The target was 2-iminobutanoate/2-iminopropanoate deaminase.

Target sequence: MPIQRLQTNARMSQAVIANGFIFLAGQVASDTTADVAGQTAQIVAKIDALLKEAGSDKTRIVQATIWLADHKTFAEMNTVWDAWVPEGHAPARACVESALAFPPYTVEIGIIAAV

Starting minibinder: GPEEELARLLDELHKAIKRGDVKAIKRIMKEIRGVRLSEELRSKVESLYEQAMRAKSPEEVIAVAKQELKELYELLR

The predicted pose of the binder on its target:
């Protein structure tokens, strides 16, 4: 099966489909003036849209990596994440603290899903 | 270089948006026009600046500035 790419520019693709898996670029909020919960809500909505474009959905997510600019916001992020994750379909998840590429981002989420 | 200069201006724009400072927003957006950018990015920056200058309310200026922040950060990543 050939590698398929969605929403590609010179530097990156928002989604890459290969060997039965979908790899999403790290997702960040569009409106960075929102708090951690607001940025998380925007991110999971983007993930929903990208997975749908790739012919999949959030029940097929196998791995999630969550980067927080400040680990103390873990509970705030989880309020949105826990409401979004489908019952019985929680992905393999890592959540860690790291400086993000630009200061206004407070959350970034990387996703691997099955097609 | 130009990416570093743009990143600093975007951080200042974010701060101006957070405090609702329309005058600073317009000044920073004007400064962004002076950064050496690809032709595609220059076109977007010019269009957004024109929208901010024609805006009828502070809220509209802030909305345009948020759009610029979104587009330029996404392209810099």
């Amino acid at each position: 099966m050939p590698i398929q790419r969605l929403q590609t520019n010179a530097r990156m693709s928002q989604a890459v489909i290969a060997n039965g898996f979908i790899f999403l670029a790290g997702q960040v909020a569009s409106d960075t003036t929102a708090d951690v919960a607001g940025q998380t809500a925007q991110i999971v909505a983007k993930i929903d849209a990208l997975l749908k474009e790739a012919g999949s959905d959030k029940t097929r997510i196998v791995q999630a990596t969550i980067w927080l600019a400040d680990h103390k916001t873990f509970a705030e992020m989880n309020t949105v994440w826990d409401a979004w994750v489908p019952e019985g379909h929680a992905p393999a998840r890592a959540c860690v603290e790291s400086a993000l590429a630009f200061p206004p981002y407070t959350v970034e989420i990387g996703i691997i899903a099955a097609v | 270089g130009p990416e570093e200069e743009l990143a600093r201006l975007l951080d200042e724009l974010h701060k101006a948006i957070k405090r609702g400072d329309v005058k600073a927003i317009k000044r920073i957006m004007k400064e962004i026009r002076g950064v050496r950018l690809s032709e595609e990015l220059r076109s977007k920056v010019e269009s957004l600046y024109e929208q901010a200058m024609r805006a009828k309310s502070p809220e509209e200026v802030i909305a345009v500035a948020k759009q610029e922040l979104k587009e330029l950060y996404e392209l810099l990543r």

All structures and binding changes here were computed, with outcomes reflecting a model's assessment of each predicted interface rather than any measurement.

## Candidate 1: H14N, I17V

With H14N and I17V in helix 1, the binder was predicted to bind far better. The starting design had no reliable placement on the target. Now Asn14 hydrogen-bonded to target Thr32 and packed against Thr32 and Pro104, while Val17 rested on target Thr33. Compact side chains may suit these loops, though neither mutation was tested alone. This became the incumbent.

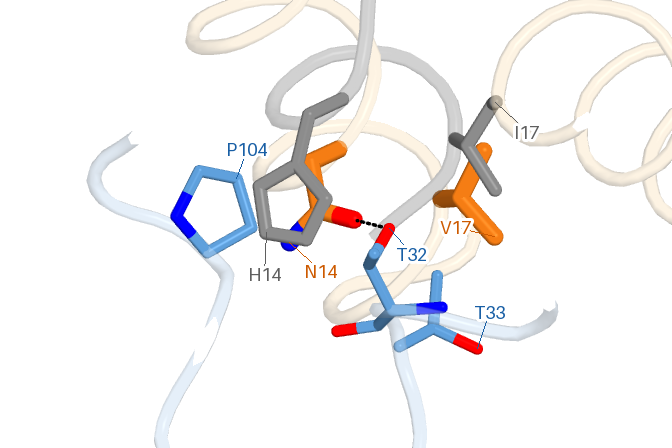
H14N and I17V beside target Thr32, Thr33 and Pro104, with old side chains gray, new ones orange and target residues blue. Each close-up shows one of several predicted models, with close polar atoms joined by dashes; the text counts only contacts that most of the models share.

## Candidate 2: E3D, K18R, Y73D, L76I

Predicted affinity fell sharply with E3D, K18R, Y73D and L76I, and the binder could no longer be placed confidently. Its Tyr73 had covered target Thr32, Phe102 and Pro104, and Leu76 had also leaned on Phe102. Putting a short, charged aspartate against that largely nonpolar patch was a plausible cause.

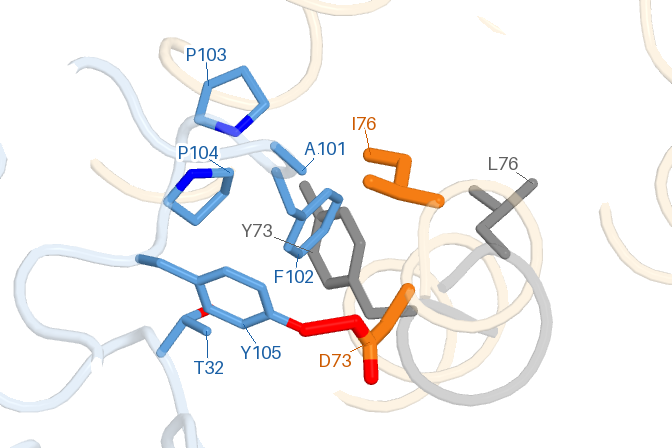
Y73D and L76I near target Thr32, Phe102 and Pro104.

## Candidate 3: A7E, D11L, S43R, E71D

The combination A7E, D11L, S43R and E71D scored below the incumbent. Binder position 7 stayed on target Phe102, and position 11 moved from Pro103 to Pro104. Positions 43 and 71 were off the interface. Elsewhere, the binder's Asn14 and Lys66 stopped packing on target Thr32 and Thr33, respectively.

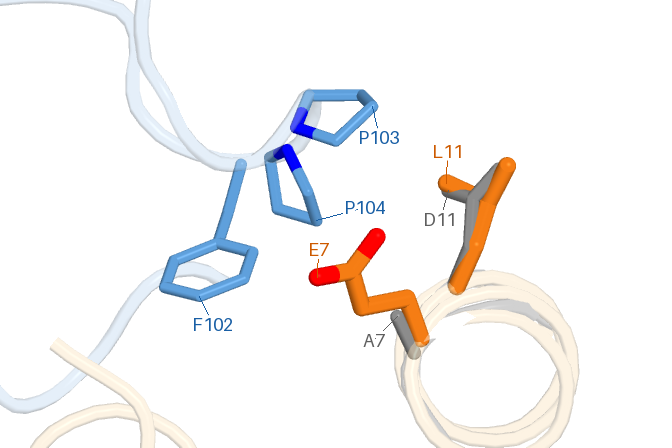
D11L and A7E beside target Phe102, Pro103 and Pro104.

## Candidate 4: P2A, A7E, D11L, L72G

A7E and D11L, this time with P2A and L72G, gave a better predicted binder and the new incumbent. Binder Glu7 again lay on target Phe102 and Leu11 on Pro104, a natural partner for a nonpolar side chain. Binder Lys66 again left target Thr33, but Asn14 kept its packing. The difference from candidate 3 lay in mutations without steady target contacts, so their influence was presumably indirect.

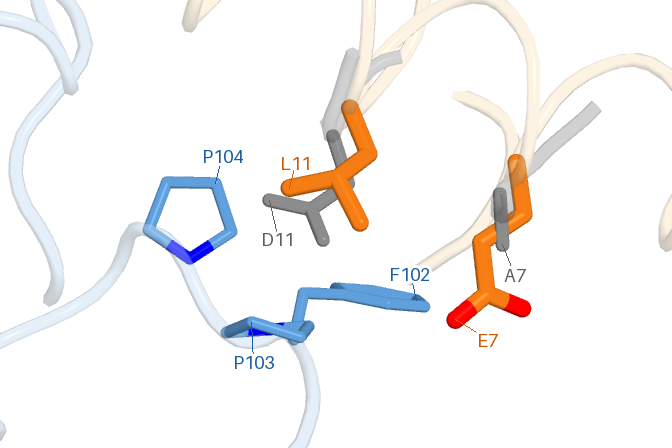
D11L and A7E against target Phe102, Pro103 and Pro104.

## Candidate 5: N14R, L69F

N14R with L69F was computed to be highly unfavorable, leaving no dependable binding mode. Binder Asn14 had hydrogen-bonded to target Thr32, and Leu69 had only grazed Thr32 and Thr33. Both replacements were bulkier and may have crowded the same loop.

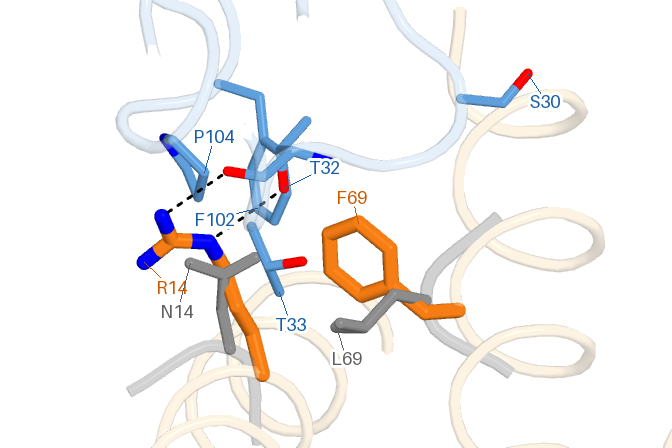
N14R and L69F near target Thr32, Thr33 and Pro104.

## Candidate 6: K18R, Y73F, E74Q, R77D

The candidate carrying K18R, Y73F, E74Q and R77D scored far below the incumbent and had no credible placement. The binder's terminal Arg77 had formed a salt bridge with target Glu108, hydrogen-bonded to the Gly26 backbone and packed on Val28, Phe102 and Tyr105. Aspartate would bring a like charge toward Glu108, probably the most damaging of these changes.

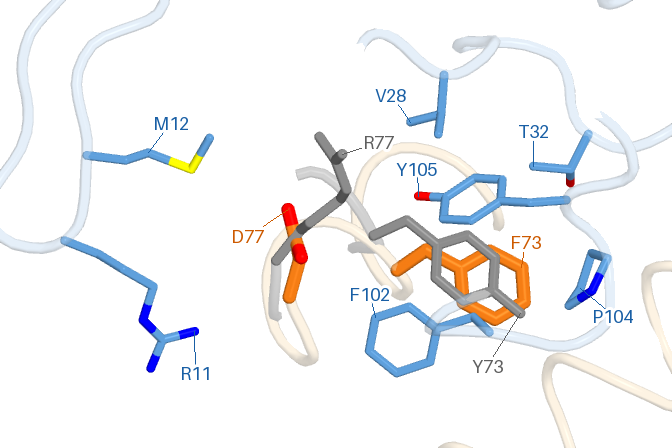
R77D and Y73F near target Arg11, Val28, Phe102 and Tyr105.

## Candidate 7: G1S, V17T, R54A

Predicted affinity rose with G1S, V17T and R54A, and all three were carried forward. Binder Thr17 packed on target Thr33 just as the similarly shaped valine had, with no new hydrogen bond. Positions 1 and 54 had no lasting contact, so the contacts left the gain unexplained.

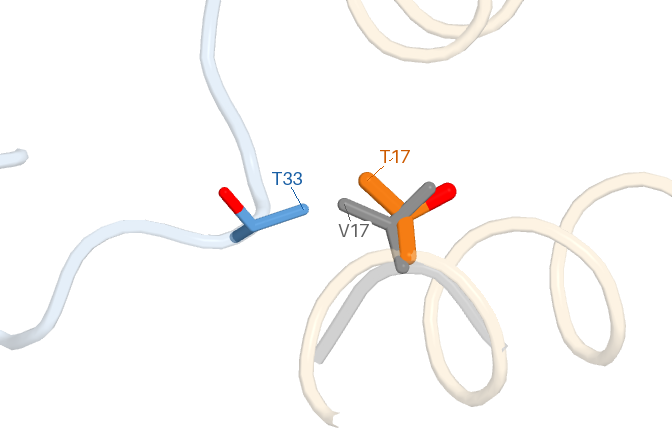
V17T beside target Thr33.

## Candidate 8: N14Q, K66R, L76S, R77V

N14Q, K66R, L76S and R77V made a much poorer predicted binder, with no trustworthy pose. All four binder positions had engaged the target: Asn14 at Thr32, Lys66 in a salt bridge with Asp31, Leu76 on Phe102 and Arg77 at Glu108. Valine could not replace arginine's charge or reach, and serine offered little nonpolar surface, but the blame could not be divided.

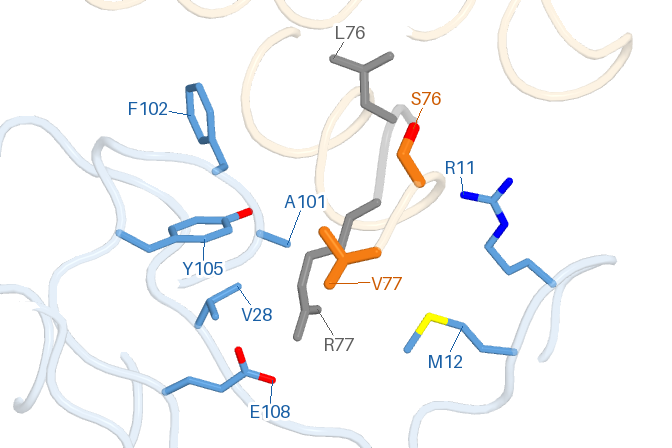
R77V and L76S near target Arg11, Phe102, Tyr105 and Glu108.

## Candidate 9: A2P, E7A, K70R, G72L

With A2P, E7A, K70R and G72L, the binder was predicted to bind far worse. Ala7 lost steady contact with target Phe102, while Arg70 kept lysine's packing on target Ser30 and binder Tyr73 picked up target Thr32. These small shifts hardly explained the drop. Three of the mutations reversed changes from candidate 4, consistent with that set having helped.

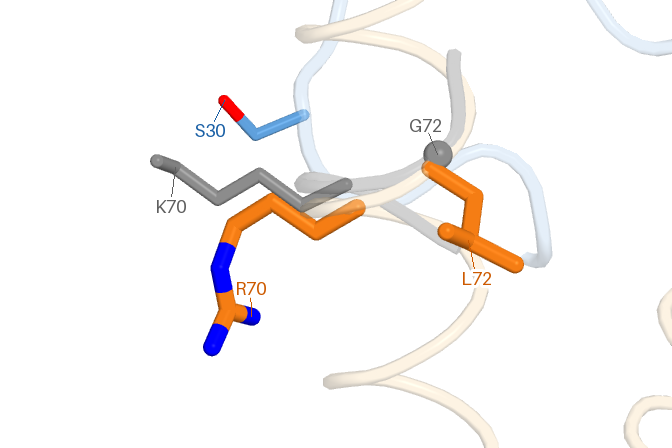
K70R and G72L, shown with target Ser30.

## Candidate 10: E7A, L11T, T17I, E68A

E7A, L11T, T17I and E68A together lowered predicted affinity steeply. Binder Ala7 and Ile17 still touched target Phe102 and Thr33, and position 68 remained off the interface. However, Thr11 only brushed target Pro103 and Pro104, and binder Asn14 lost its packing on target Thr32. Threonine may have been too short to cover Pro104 as leucine had.

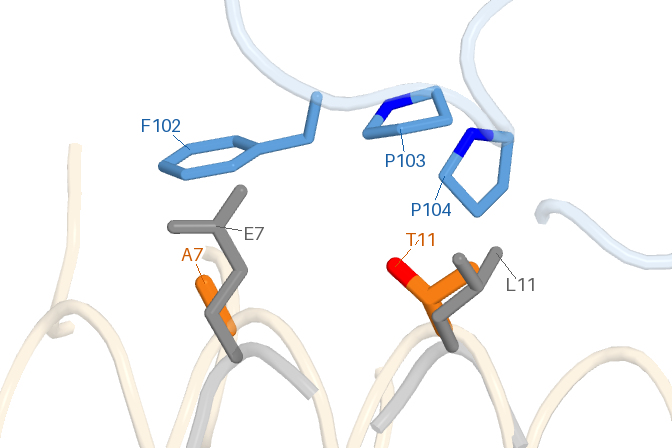
L11T and E7A beside target Phe102, Pro103 and Pro104.

## Candidate 11: R33K, S38P, I62K, L75F

The set R33K, S38P, I62K and L75F scored above the incumbent and replaced it. None of the new side chains held a steady target contact, and Phe75 gave up leucine's faint touch on target Arg11. An effect on the binder's own fold was possible, but the contacts offered no explanation.

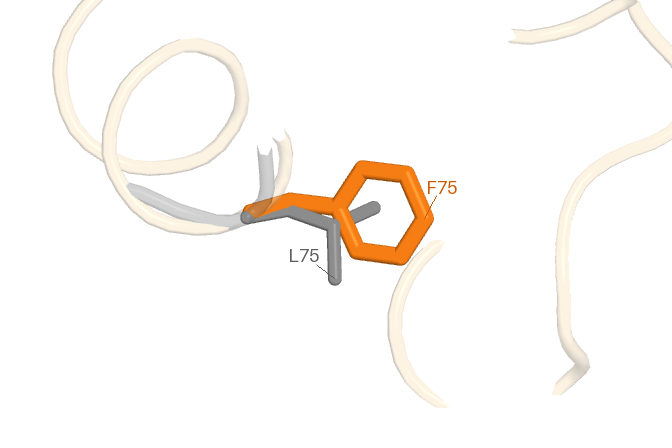
L75F, with no target residue close enough to be drawn.

## Candidate 12: K18R, L69V

K18R plus L69V was computed to be unfavorable. Binder Arg18 packed on target Thr33 as lysine had, while the shorter Val69 still skimmed Thr32 but no longer reached Thr33. Even this marginal contact may have mattered, although arginine could equally have been responsible.

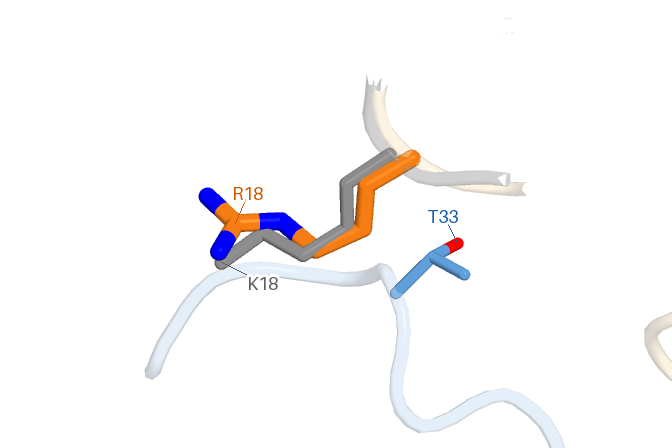
K18R beside target Thr33.

## Candidate 13: K66T, K70T, Y73L, E74N

K66T, K70T, Y73L and E74N, all in helix 4, scored far below the incumbent, and the placement became uncertain. The mutations removed the lysine paired with target Asp31, shortened the side chains near target Ser30 and took away the ring lying on target Phe102 and Pro104. The losses of charge and aromatic surface may have compounded.

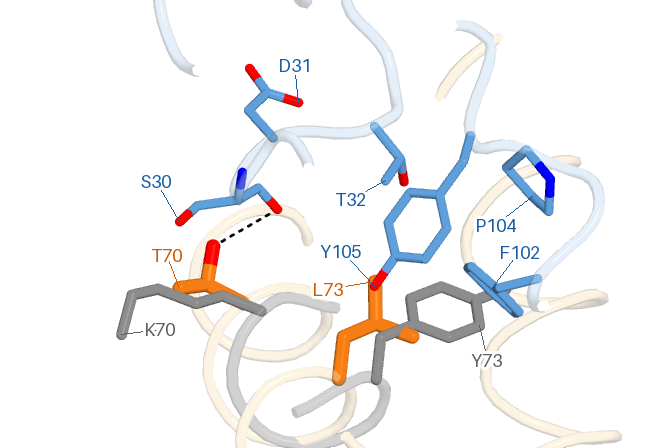
Y73L and K70T near target Ser30, Asp31, Phe102 and Pro104.

## Candidate 14: N14S, R77K

N14S with R77K was predicted to bind much worse. Binder Ser14 lost the hydrogen bond and packing at target Thr32 and scarcely reached Pro104. Lys77 kept the packing and the salt bridge to target Glu108, but missed the Gly26 backbone, which arginine's branched tip had been able to engage. Preserving polarity and charge was apparently not enough for this pair.

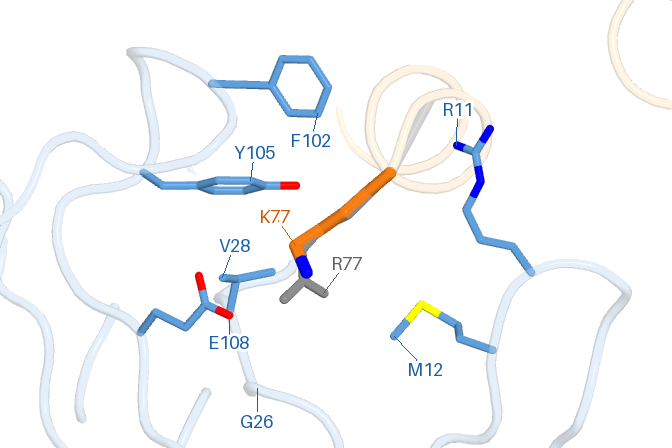
R77K among target Gly26, Val28, Phe102, Tyr105 and Glu108.

## Candidate 15: K66E, L69I, Y73L

Predicted affinity dropped heavily with K66E, L69I and Y73L, and no convincing pose emerged. Glutamate at binder position 66 would be expected to repel target Asp31, which lysine had attracted. As in candidate 13, the aromatic ring at 73 was removed too, so the two effects could not be separated.

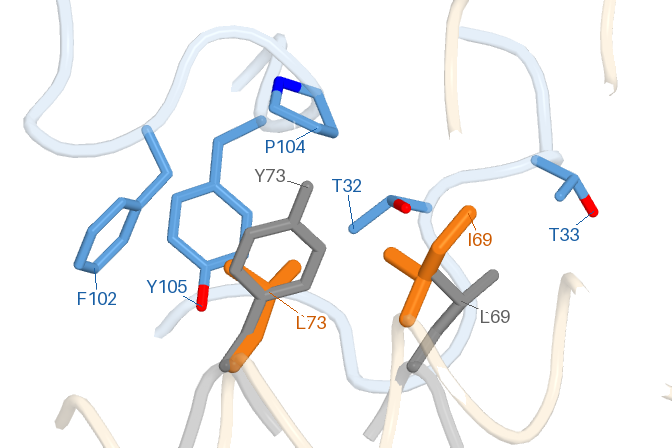
Y73L and L69I near target Thr32, Thr33, Phe102 and Pro104.

## Candidate 16: L6M, E7I, K23E, K70A

L6M, E7I, K23E and K70A yielded a poorer predicted binder. Its Ile7 and Ala70 retained the packing on target Phe102 and Ser30, Tyr73 gained target Thr32, and positions 6 and 23 stayed clear. The contacts did not account for the decline, but a greasier residue on Phe102 brought no net benefit in this combination.

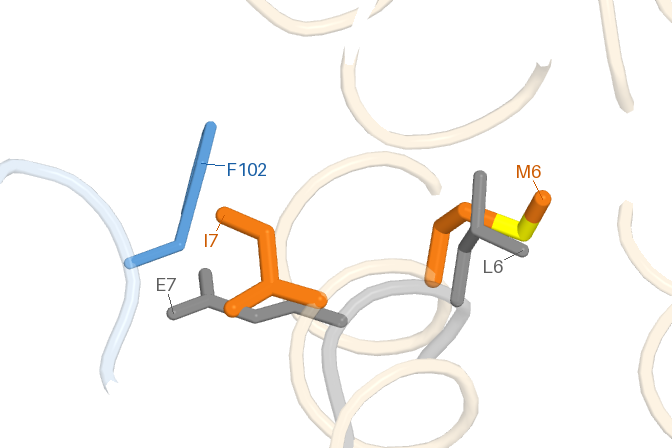
E7I and L6M, shown with target Phe102.

## Candidate 17: E7K, N14H

The pair E7K and N14H scored below the incumbent. Binder Lys7 still packed on target Phe102, while His14 kept the hydrogen bond to target Thr32 and added packing on Thr33. The charge reversal or the bulkier ring may have carried a cost that the contacts did not reveal.

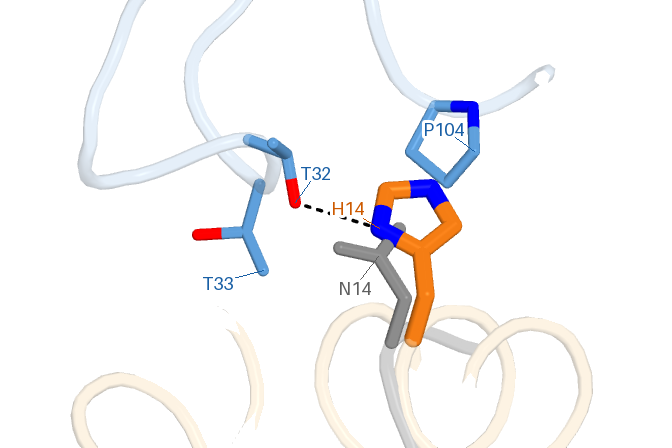
N14H beside target Thr32, Thr33 and Pro104.

## Candidate 18: K18R, R77Q

K18R with R77Q was computed to be strongly unfavorable. Binder Arg18 gained a hydrogen bond to the target's Thr33 backbone, and Gln77 made one to Tyr105. But the neutral glutamine gave up the salt bridge to target Glu108, the Gly26 hydrogen bond and the packing on Val28, Phe102 and Tyr105. Those losses probably outweighed the gains.

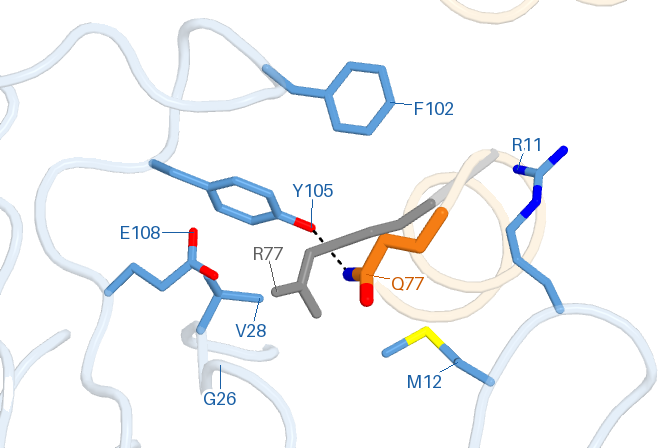
R77Q among target Gly26, Val28, Phe102, Tyr105 and Glu108.

## What the predictions favor

The best design was candidate 11, which also carried the changes from candidates 1, 4 and 7. It had a confident modelled interface and was predicted to bind far better than the start.

Final sequence: SAEEELERLLLELNKATKRGDVKAIKRIMKEIKGVRLPEELRSKVESLYEQAMAAKSPEEVKAVAKQELKEGYEFLR

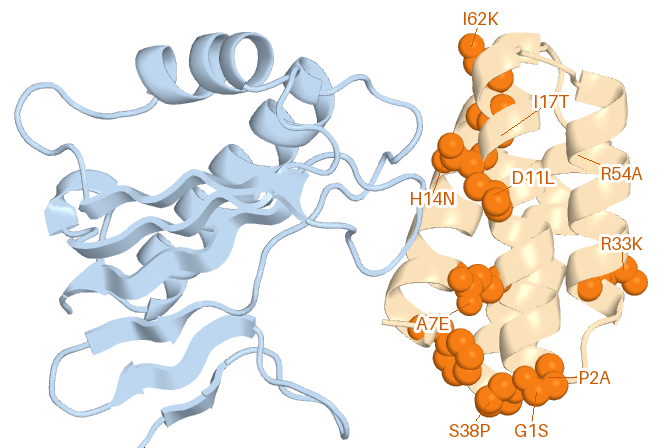
The final complex, with the target pale blue, the binder pale orange and side chains that differ from the start as orange spheres.

Every candidate combined mutations, so preferences at single positions are inferences. The predictions favor arginine at binder position 77, pairing with target Glu108, hydrogen-bonding to the Gly26 backbone and lying against Val28, Phe102 and Tyr105. Every candidate that replaced it, even with lysine, was a far poorer predicted binder.

The target's Phe102 and Pro104 patch appears to want nonpolar cover from binder Tyr73, Leu76 and Leu11, with Glu7 alongside. Its loop from Ser30 to Thr33 suits a compact hydrogen-bonding asparagine at binder position 14, a positive Lys66 facing Asp31, Lys70 on Ser30, and Thr17 and Lys18 on Thr33.

The predictions argue against acidic residues at binder positions 66, 73 and 77, shorter side chains at 11, 73 and 76, and either enlarging or shrinking Asn14.